Designing a minibinder against a MarR family regulator

The binder covers a patch of loops and short strands, edged by helices, on a DNA-binding MarR family transcriptional regulator from Pseudomonadota. One loop presents proline, methionine and phenylalanine, while another is polar and charged. The binder has 69 residues in three helices. All structures and binding outcomes described here are computed predictions, not laboratory measurements.

Target sequence: MIKDQSWLTDASPCCATAMRKASRRLTQFYDDALAYSGIRSTQYAILAELNRRPMFPPTMQELADVMVMDRSALGHNLRPLERDGLLTLRQSNSDRRRRHVVLTQKGTEKAREAEQLWRTAQNRFVALFGEPNAAELRATLLEIAYDDRLSTLKY

Starting binder: MDPKVLELADKIKDAMLEYRRTGEYKYYSDAVDYEFKAMDYIEENGIDESVIEEMKAKVTEEVEEAENQ

In silico complex, binder last:
């Protein structure tokens, strides 16, 4: 597929701005697909991450790291999910400083339900964008998200 | 590794294999309960916290091996 390149020369050259524009477009695209589930794509991302890792519930810090969120932002995102009974925060008796994020039965069912809707959006995006292009995009974005050099290089 | 930690690790493994086989939430819940019992036991008995990650790695490997047979 050959893309029209006029917007490459007309738009801002800032990589961060380009990423934010793409993020806004994709967030709405996936939110629309998830509307029936009653949760947004950002909420699904959290539930899906918890559901992908059925072995050991992550600590708050571990989940924050995986989601590339600071601890405070994660807490704000978890509040409505906990209020709705989709997950709980659980502490060991001996270490009250470490809270683990545990998916409930209701949360597990919601994640599985939303996954079907998510897959529709995912398939449509991949079909529109092209399977090789989508794979390369995902790989590049994850490389950026988990590159410690971006968090340790100070000016 | 401490024999009680190994016993609890086996219980986590068995519960997770049942969860993956059946999809029934109660087995996931059991596995989580056993994990928390193991963490409590480790701390209450002065065992090094690094054993928690060692236990998790062992259980993960054993579950994956059992599913690949």
């Amino acid at each position: 597929m050959i893309k029209d390149q006029s917007w490459l020369t007309d738009a801002s050259p800032c990589c961060a701005t380009a990423m934010r524009k793409a993020s806004r477009r994709l967030t709405q695209f996936y939110d629309d697909a998830l509307a029936y589930s009653g949760i947004r794509s950002t909420q699904y991302a959290i539930l899906a991450e918890l559901n992908r890792r059925p072995m050991f519930p992550p600590t708050m810090q571990e989940l924050a790291d995986v989601m590339v969120m600071d601890r405070s932002a994660l807490g704000h995102n978890l509040r409505p999910l906990e209020r709705d009974g989709l997950l709980t925060l659980r502490q060991s008796n001996s270490d009250r400083r470490r809270r683990h994020v545990v998916l409930t039965q209701k949360g597990t069912e919601k994640a599985r339900e939303a996954e079907q809707l998510w897959r529709t959006a995912q398939n449509r995006f991949v079909a529109l964008f092209g399977e090789p292009n989508a794979a390369e995009l995902r790989a590049t974005l994850l490389e950026i998200a988990y590159d410690d050099r971006l968090s340790t290089l100070k000016y | 590794m401490d024999p009680k930690v190994l016993e609890l690790a086996d219980k986590i493994k068995d519960a997770m294999l049942e969860y993956r086989r059946t999809g029934e939430y109660k087995y996931y819940s059991d596995a989580v309960d056993y994990e928390f019992k193991a963490m409590d036991y480790i701390e209450e008995n002065g065992i090094d916290e690094s054993v928690i990650e060692e236990m998790k790695a062992k259980v993960t490997e054993e579950v994956e091996e059992a599913e690949n047979q």

Each candidate mutates the running best, which at first is the starting binder. Mutations always refer to the binder.

Q: Binder F36, in helix 2, rests against target R90, Q91, S92 and H100. How does F36K alter the way the binder recognises the target?

A: Predicted recognition worsens greatly. The lysine only grazes target R90 and N93, the pose shifts, and binder M39 loses target H100. A flexible, positive chain is probably a poor substitute for a broad ring, especially beside an arginine.

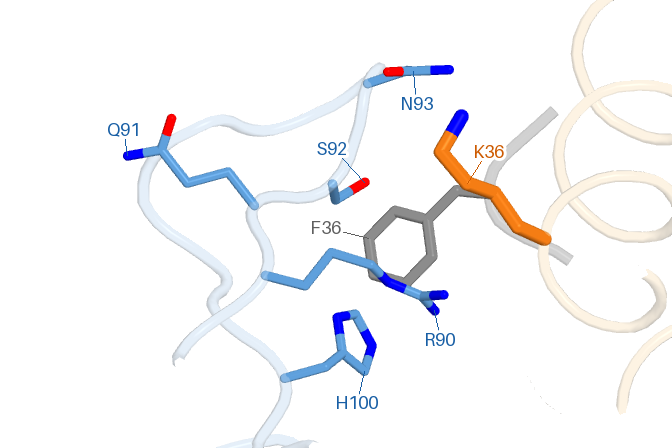
F36K with target R90, Q91, S92, N93 and H100, showing the old side chain in gray, the new in orange and target residues in blue. Only one of the repeated predictions is pictured each time, with dashes for its possible hydrogen bonds; the text counts only contacts that most of the models share.

Q: In binder helix 3, T60 skims target M55 and F56, and E67 has no lasting contact. Claim: the T60I, E67L candidate binds better than the running best. Agree or disagree?

A: Disagree; it is predicted to be about equal and is not kept. Binder I60 settles against target M55 and F56, apparently to little benefit, while binder L67 stays out of contact.

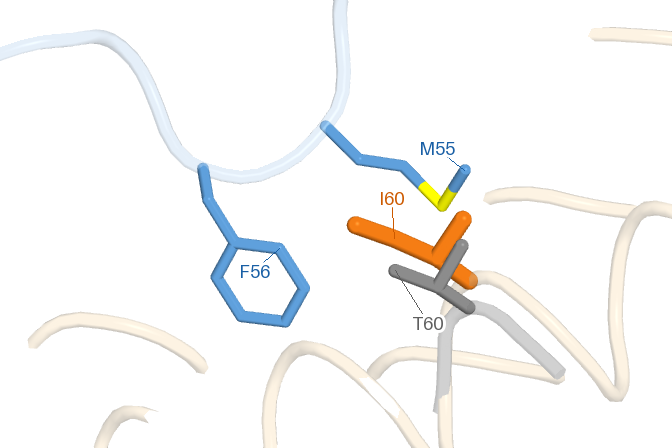
T60I beside target M55 and F56.

Q: Binder I52, in helix 3, just reaches target R98. Does binding survive I52E intact?

A: Yes, predicted binding is about the same, and the running best stands. The glutamate forms a salt bridge with target R98, but binder E49 loses its own, so one bridge seems simply to replace another.

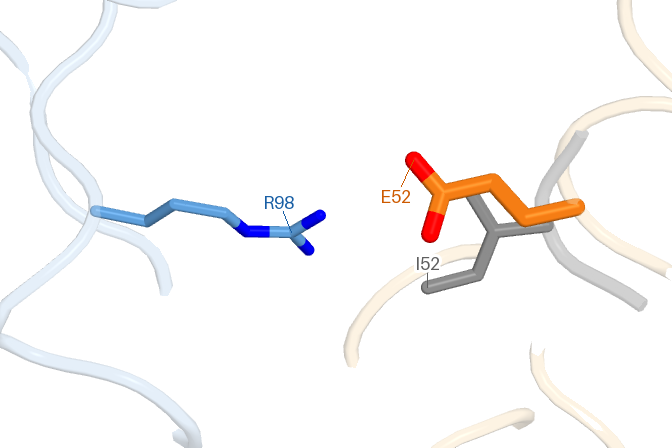
I52E beside target R98.

Q: Binder M16, in helix 1, lies against target P54 and M55, while binder E35 and K56, in helices 2 and 3, touch target F56. If the running best acquired M16L, E35Y and K56F, which direction would binding move?

A: Downward, by prediction. The leucine keeps the methionine's partners, the tyrosine meets target F56 and P57, and the new phenylalanine meets target M55 and F56. Binder I12 loses target F56, which may reflect crowding, but no single mutation can be blamed.

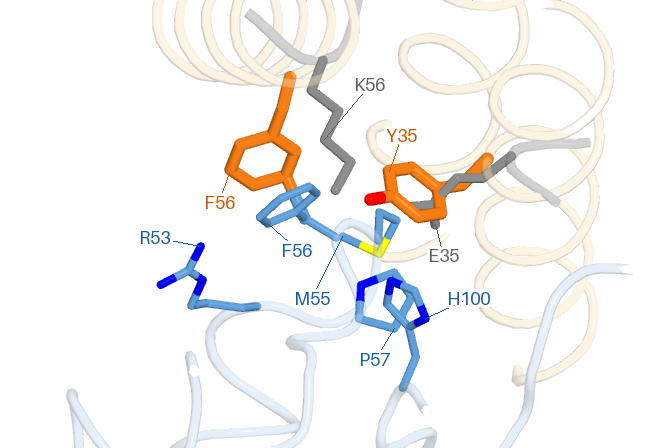
E35Y and K56F among target R53, M55, F56, P57 and H100.

Q: Binder Y25, in helix 2, hydrogen bonds to the backbone of target L103 and lies along target L103, T104 and Q105. In your opinion, does Y25L push affinity up or down?

A: Predicted affinity goes far down. Leucine touches target Q105 and T108, but its side chain cannot hydrogen bond, and binder Y19 slips off target P54. Tyrosine's ring and hydroxyl probably anchor this edge of the interface.

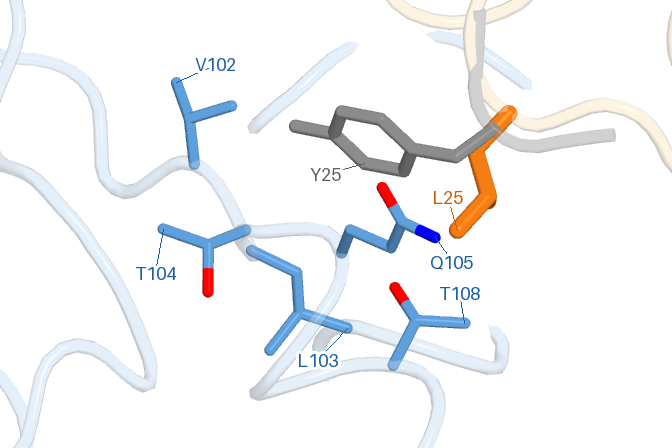
Y25L with target V102, L103, T104, Q105 and T108.

Q: Binder M16 touches target P54 and M55, binder Y28 in helix 2 touches target P54, and binder E67 has no regular partner. Assume M16Y, Y28L and E67L are introduced. Is binding predicted to drop?

A: No, it is predicted to rise, and this candidate becomes the running best. Binder Y16 and L28 each contact target P54 and M55, while binder L67 remains free. Target M55 also gains binder I12 and V32, though it loses binder V63. A better hydrophobic fit around this loop is plausible, but the mutations' shares cannot be separated.

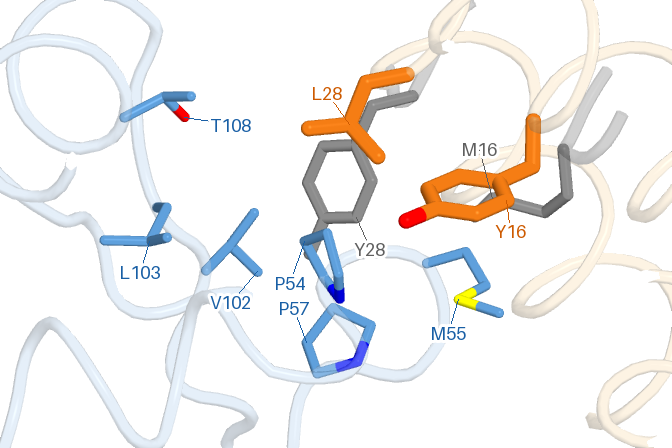
Y28L and M16Y with target P54, M55, P57, V102, L103 and T108.

Q: Binder E43, in helix 2, touches and hydrogen bonds to target S94, and binder T60 now brushes target R53 and F56. How do E43G and T60I alter recognition of the target?

A: Predicted recognition improves, and both mutations are carried forward. Glycine gives up the hydrogen bond, while isoleucine sits firmly against target R53 and F56. That packing may help, as may removing a negative charge near target D95. T60I made little difference in an earlier combination, so it cannot simply take the credit.

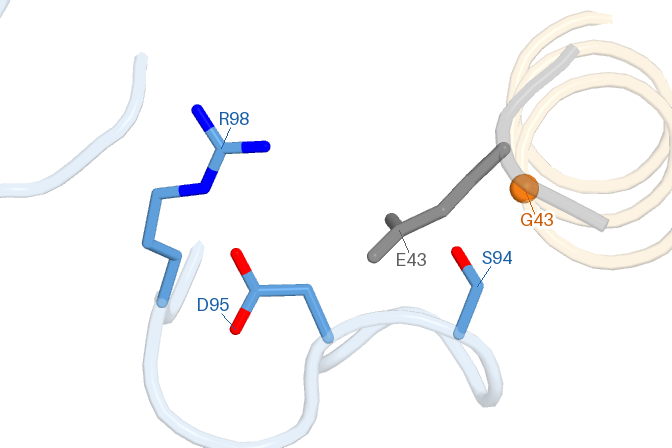
E43G near target S94, D95 and R98.

Q: Binder F36 rests on target R90, Q91, S92 and H100. In helix 3, binder E49 forms a salt bridge with target R98, close to target D95, and binder E64 forms one with target R53. Claim: the F36Q, E49W, E64Y candidate beats the running best. Agree or disagree?

A: Disagree; it is predicted to bind worse. Glutamine makes only glancing contact with target R90, Q91 and S92, and neither new aromatic residue finds a stable partner. The lost ring, the lost salt bridges or both could be responsible.

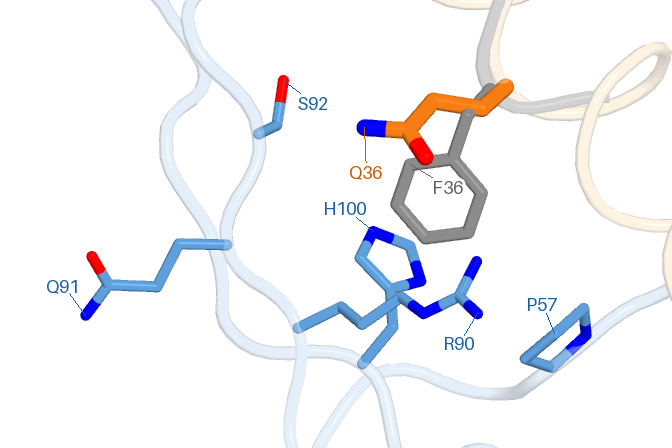
F36Q with target P57, R90, Q91, S92 and H100.

Q: Binder E65, in helix 3, makes no persistent contact with the target. Does binding survive E65K intact?

A: Yes, it is predicted to stay level, so the running best is unchanged. Lysine does not engage the target either, which probably explains why reversing the charge matters so little.

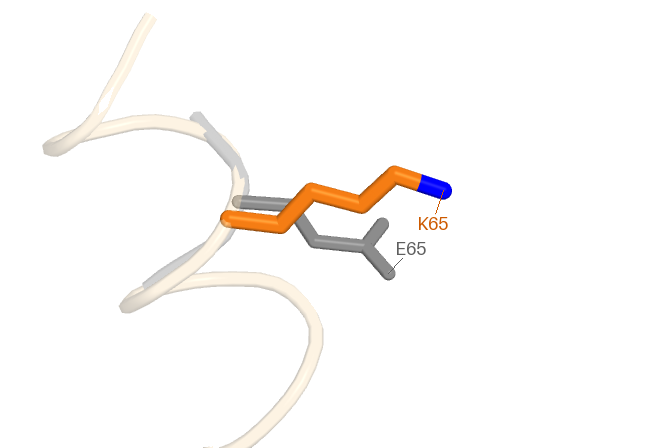
E65K, with no target residue close enough to draw.

Q: In helix 2, binder Y25 hydrogen bonds to the backbone of target L103, binder A31 grazes target M55, and binder D40 hydrogen bonds to the backbone of target N93 and S94. If the running best acquired Y25I, A31G and D40N, which way would binding move?

A: Steeply downward, according to the prediction. The pose shifts, placing the isoleucine against target D65, V66 and Y146 and leaving the glycine and asparagine without steady partners. Losing hydrogen bonds at two separate points along helix 2 may unseat the binder, and glycine may loosen that helix, but the effects are entangled.

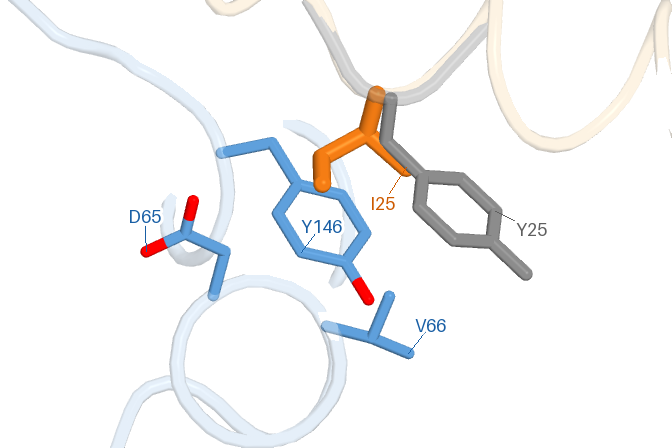
Y25I with target D65, V66 and Y146, the old binder laid onto the new pose.

Q: Binder Y16 covers target P54 and M55, and binder F36 lies against target R90, Q91, S92 and H100. Would you say Y16M with F36H pushes affinity up or down?

A: Down, by a large predicted margin. The binder adopts a different pose, in which the methionine is disengaged and the histidine touches target P54 and hydrogen bonds to the backbone of target R52. Methionine was compatible with the original pose, so suspicion falls on the smaller, more polar ring, although it is not tested alone.

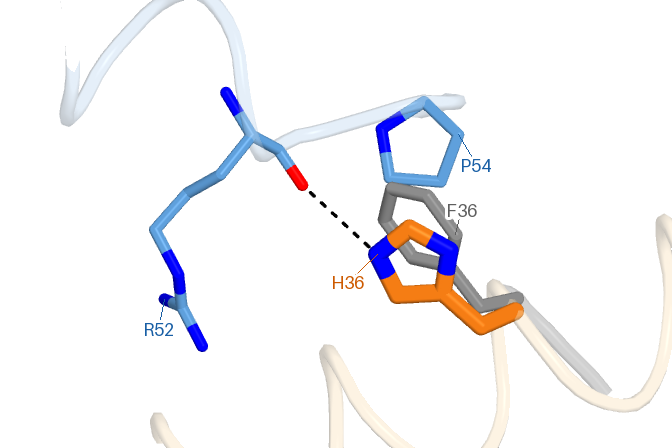
F36H with target R52 and P54, the old binder laid onto the new pose.

Q: Binder E35 leans on target F56. Assume E35F is introduced. Is binding to the target predicted to drop?

A: No, it is predicted to rise, and E35F joins the running best. The ring contacts both F56 and P57 of the target, and binder K56 gains a salt bridge with target E62. This nonpolar loop probably suits an aromatic neighbour better than a carboxylate, which is costly to shield from water.

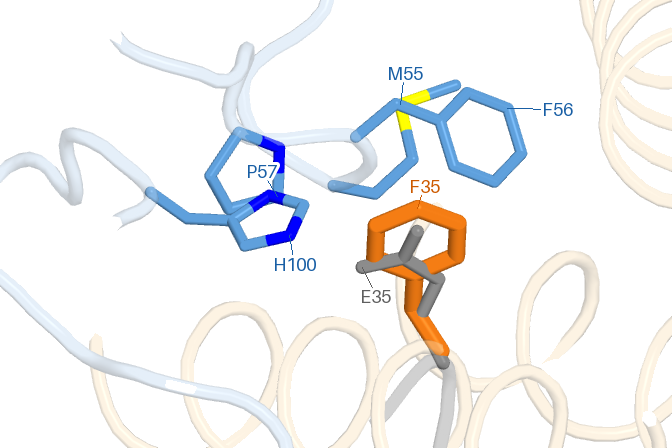
E35F with target M55, F56, P57 and H100.

Q: Binder F35 touches target F56 and P57, and binder E49 pairs with target R98 near target D95. How do F35Y and E49D alter recognition?

A: Predicted recognition is essentially unchanged, and neither is kept. Tyrosine preserves the ring's contacts, the shorter aspartate loses target R98, and binder K56 loses target E62. Either ring seems acceptable, and the two bridges look dispensable. This also suggests that E35Y alone does not explain the earlier decline with M16L and K56F.

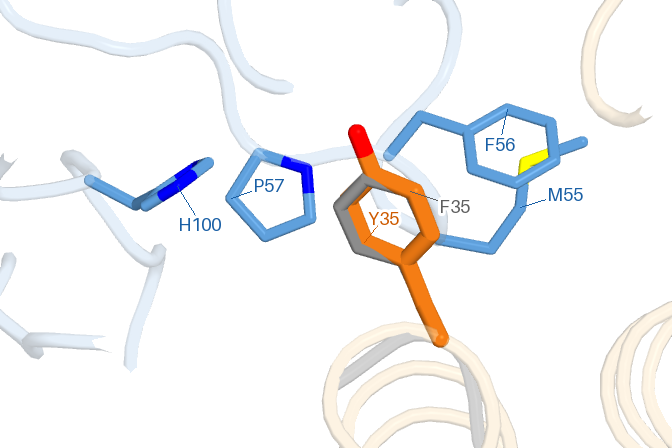
F35Y with target M55, F56, P57 and H100.

Q: Binder Y16 sits against target P54 and M55. Claim: the Y16F candidate is a better binder than the running best. Agree or disagree?

A: Disagree; the prediction is about equal, and tyrosine stays. Phenylalanine reaches the same target residues, suggesting that the hydroxyl adds little. The bridge from binder K56 to target E62 again disappears without evident cost.

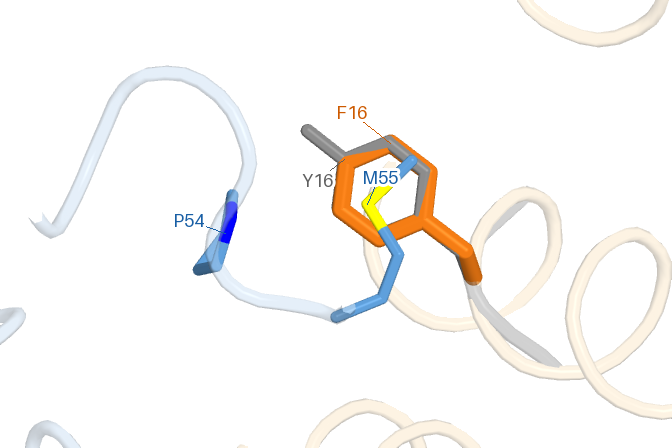
Y16F beside target P54 and M55.

Q: Binder M39, in helix 2, touches target H100. In helix 3, binder E53 lies near the like-charged target E62, and binder E64 pairs with target R53. Does binding survive M39W, E53R and E64W intact?

A: Yes, modelled binding holds roughly steady, and the running best stands. Binder W39 contacts target S92 and H100, while the other two new residues have no settled partners. Added packing and relieved repulsion might offset the lost salt bridge, or each might matter little.

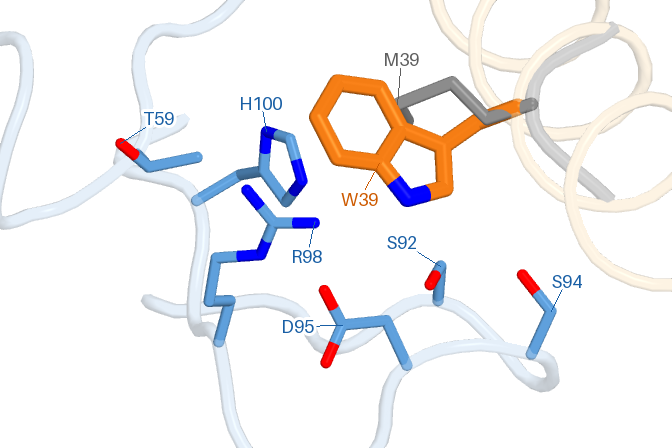
M39W with target T59, S92, S94, D95, R98 and H100.

Q: Binder E49 bridges to target R98 while lying near the negative target D95. If the running best acquired E49Y, which direction would binding move?

A: Probably nowhere; the prediction stays flat and the mutation is not kept. Tyrosine merely brushes target S94, and binder D40 gains a hydrogen bond to that serine. Removing the glutamate ends both an attraction and a repulsion, which may roughly cancel.

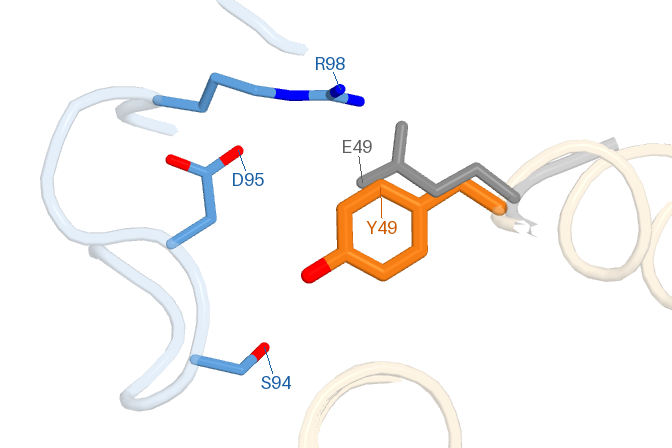
E49Y near target S94, D95 and R98.

The best design overall carries M16Y, Y28L, E35F, E43G, T60I and E67L. It is predicted to bind far better than the starting binder, and its interface is modelled with confidence.

Final binder: MDPKVLELADKIKDAYLEYRRTGEYKYLSDAVDYFFKAMDYIGENGIDESVIEEMKAKVIEEVEEALNQ

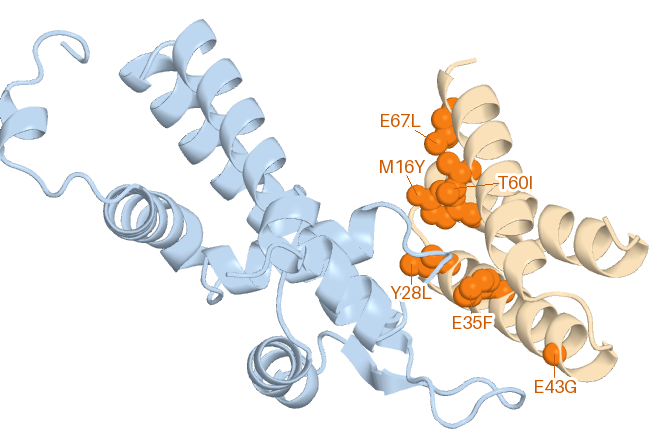
The final complex, with the target in pale blue, the binder in pale orange and side chains that differ from the start as orange spheres.

The predictions favor a binder that surrounds the target loop from P54 to P57 with nonpolar surface. The clearest gain is an aromatic ring at binder position 35, where phenylalanine helps and tyrosine appears comparable. Either ring serves at position 16, and binder I12, L28, V32, V59 and I60 complete this face.

They also favor keeping binder Y25, with its hydrogen bond to the backbone of target L103, and binder F36, against target R90 to S92 and H100. Binder D40 holds the backbone of target N93 and S94, and binder D33 pairs with target R90, though neither contribution is isolated. The changes to avoid are aliphatic replacements at binder position 25 and polar or charged ones at 36, since every candidate containing one is predicted to bind worse. Rearranging the peripheral salt bridges of helix 3 brings no predicted gain.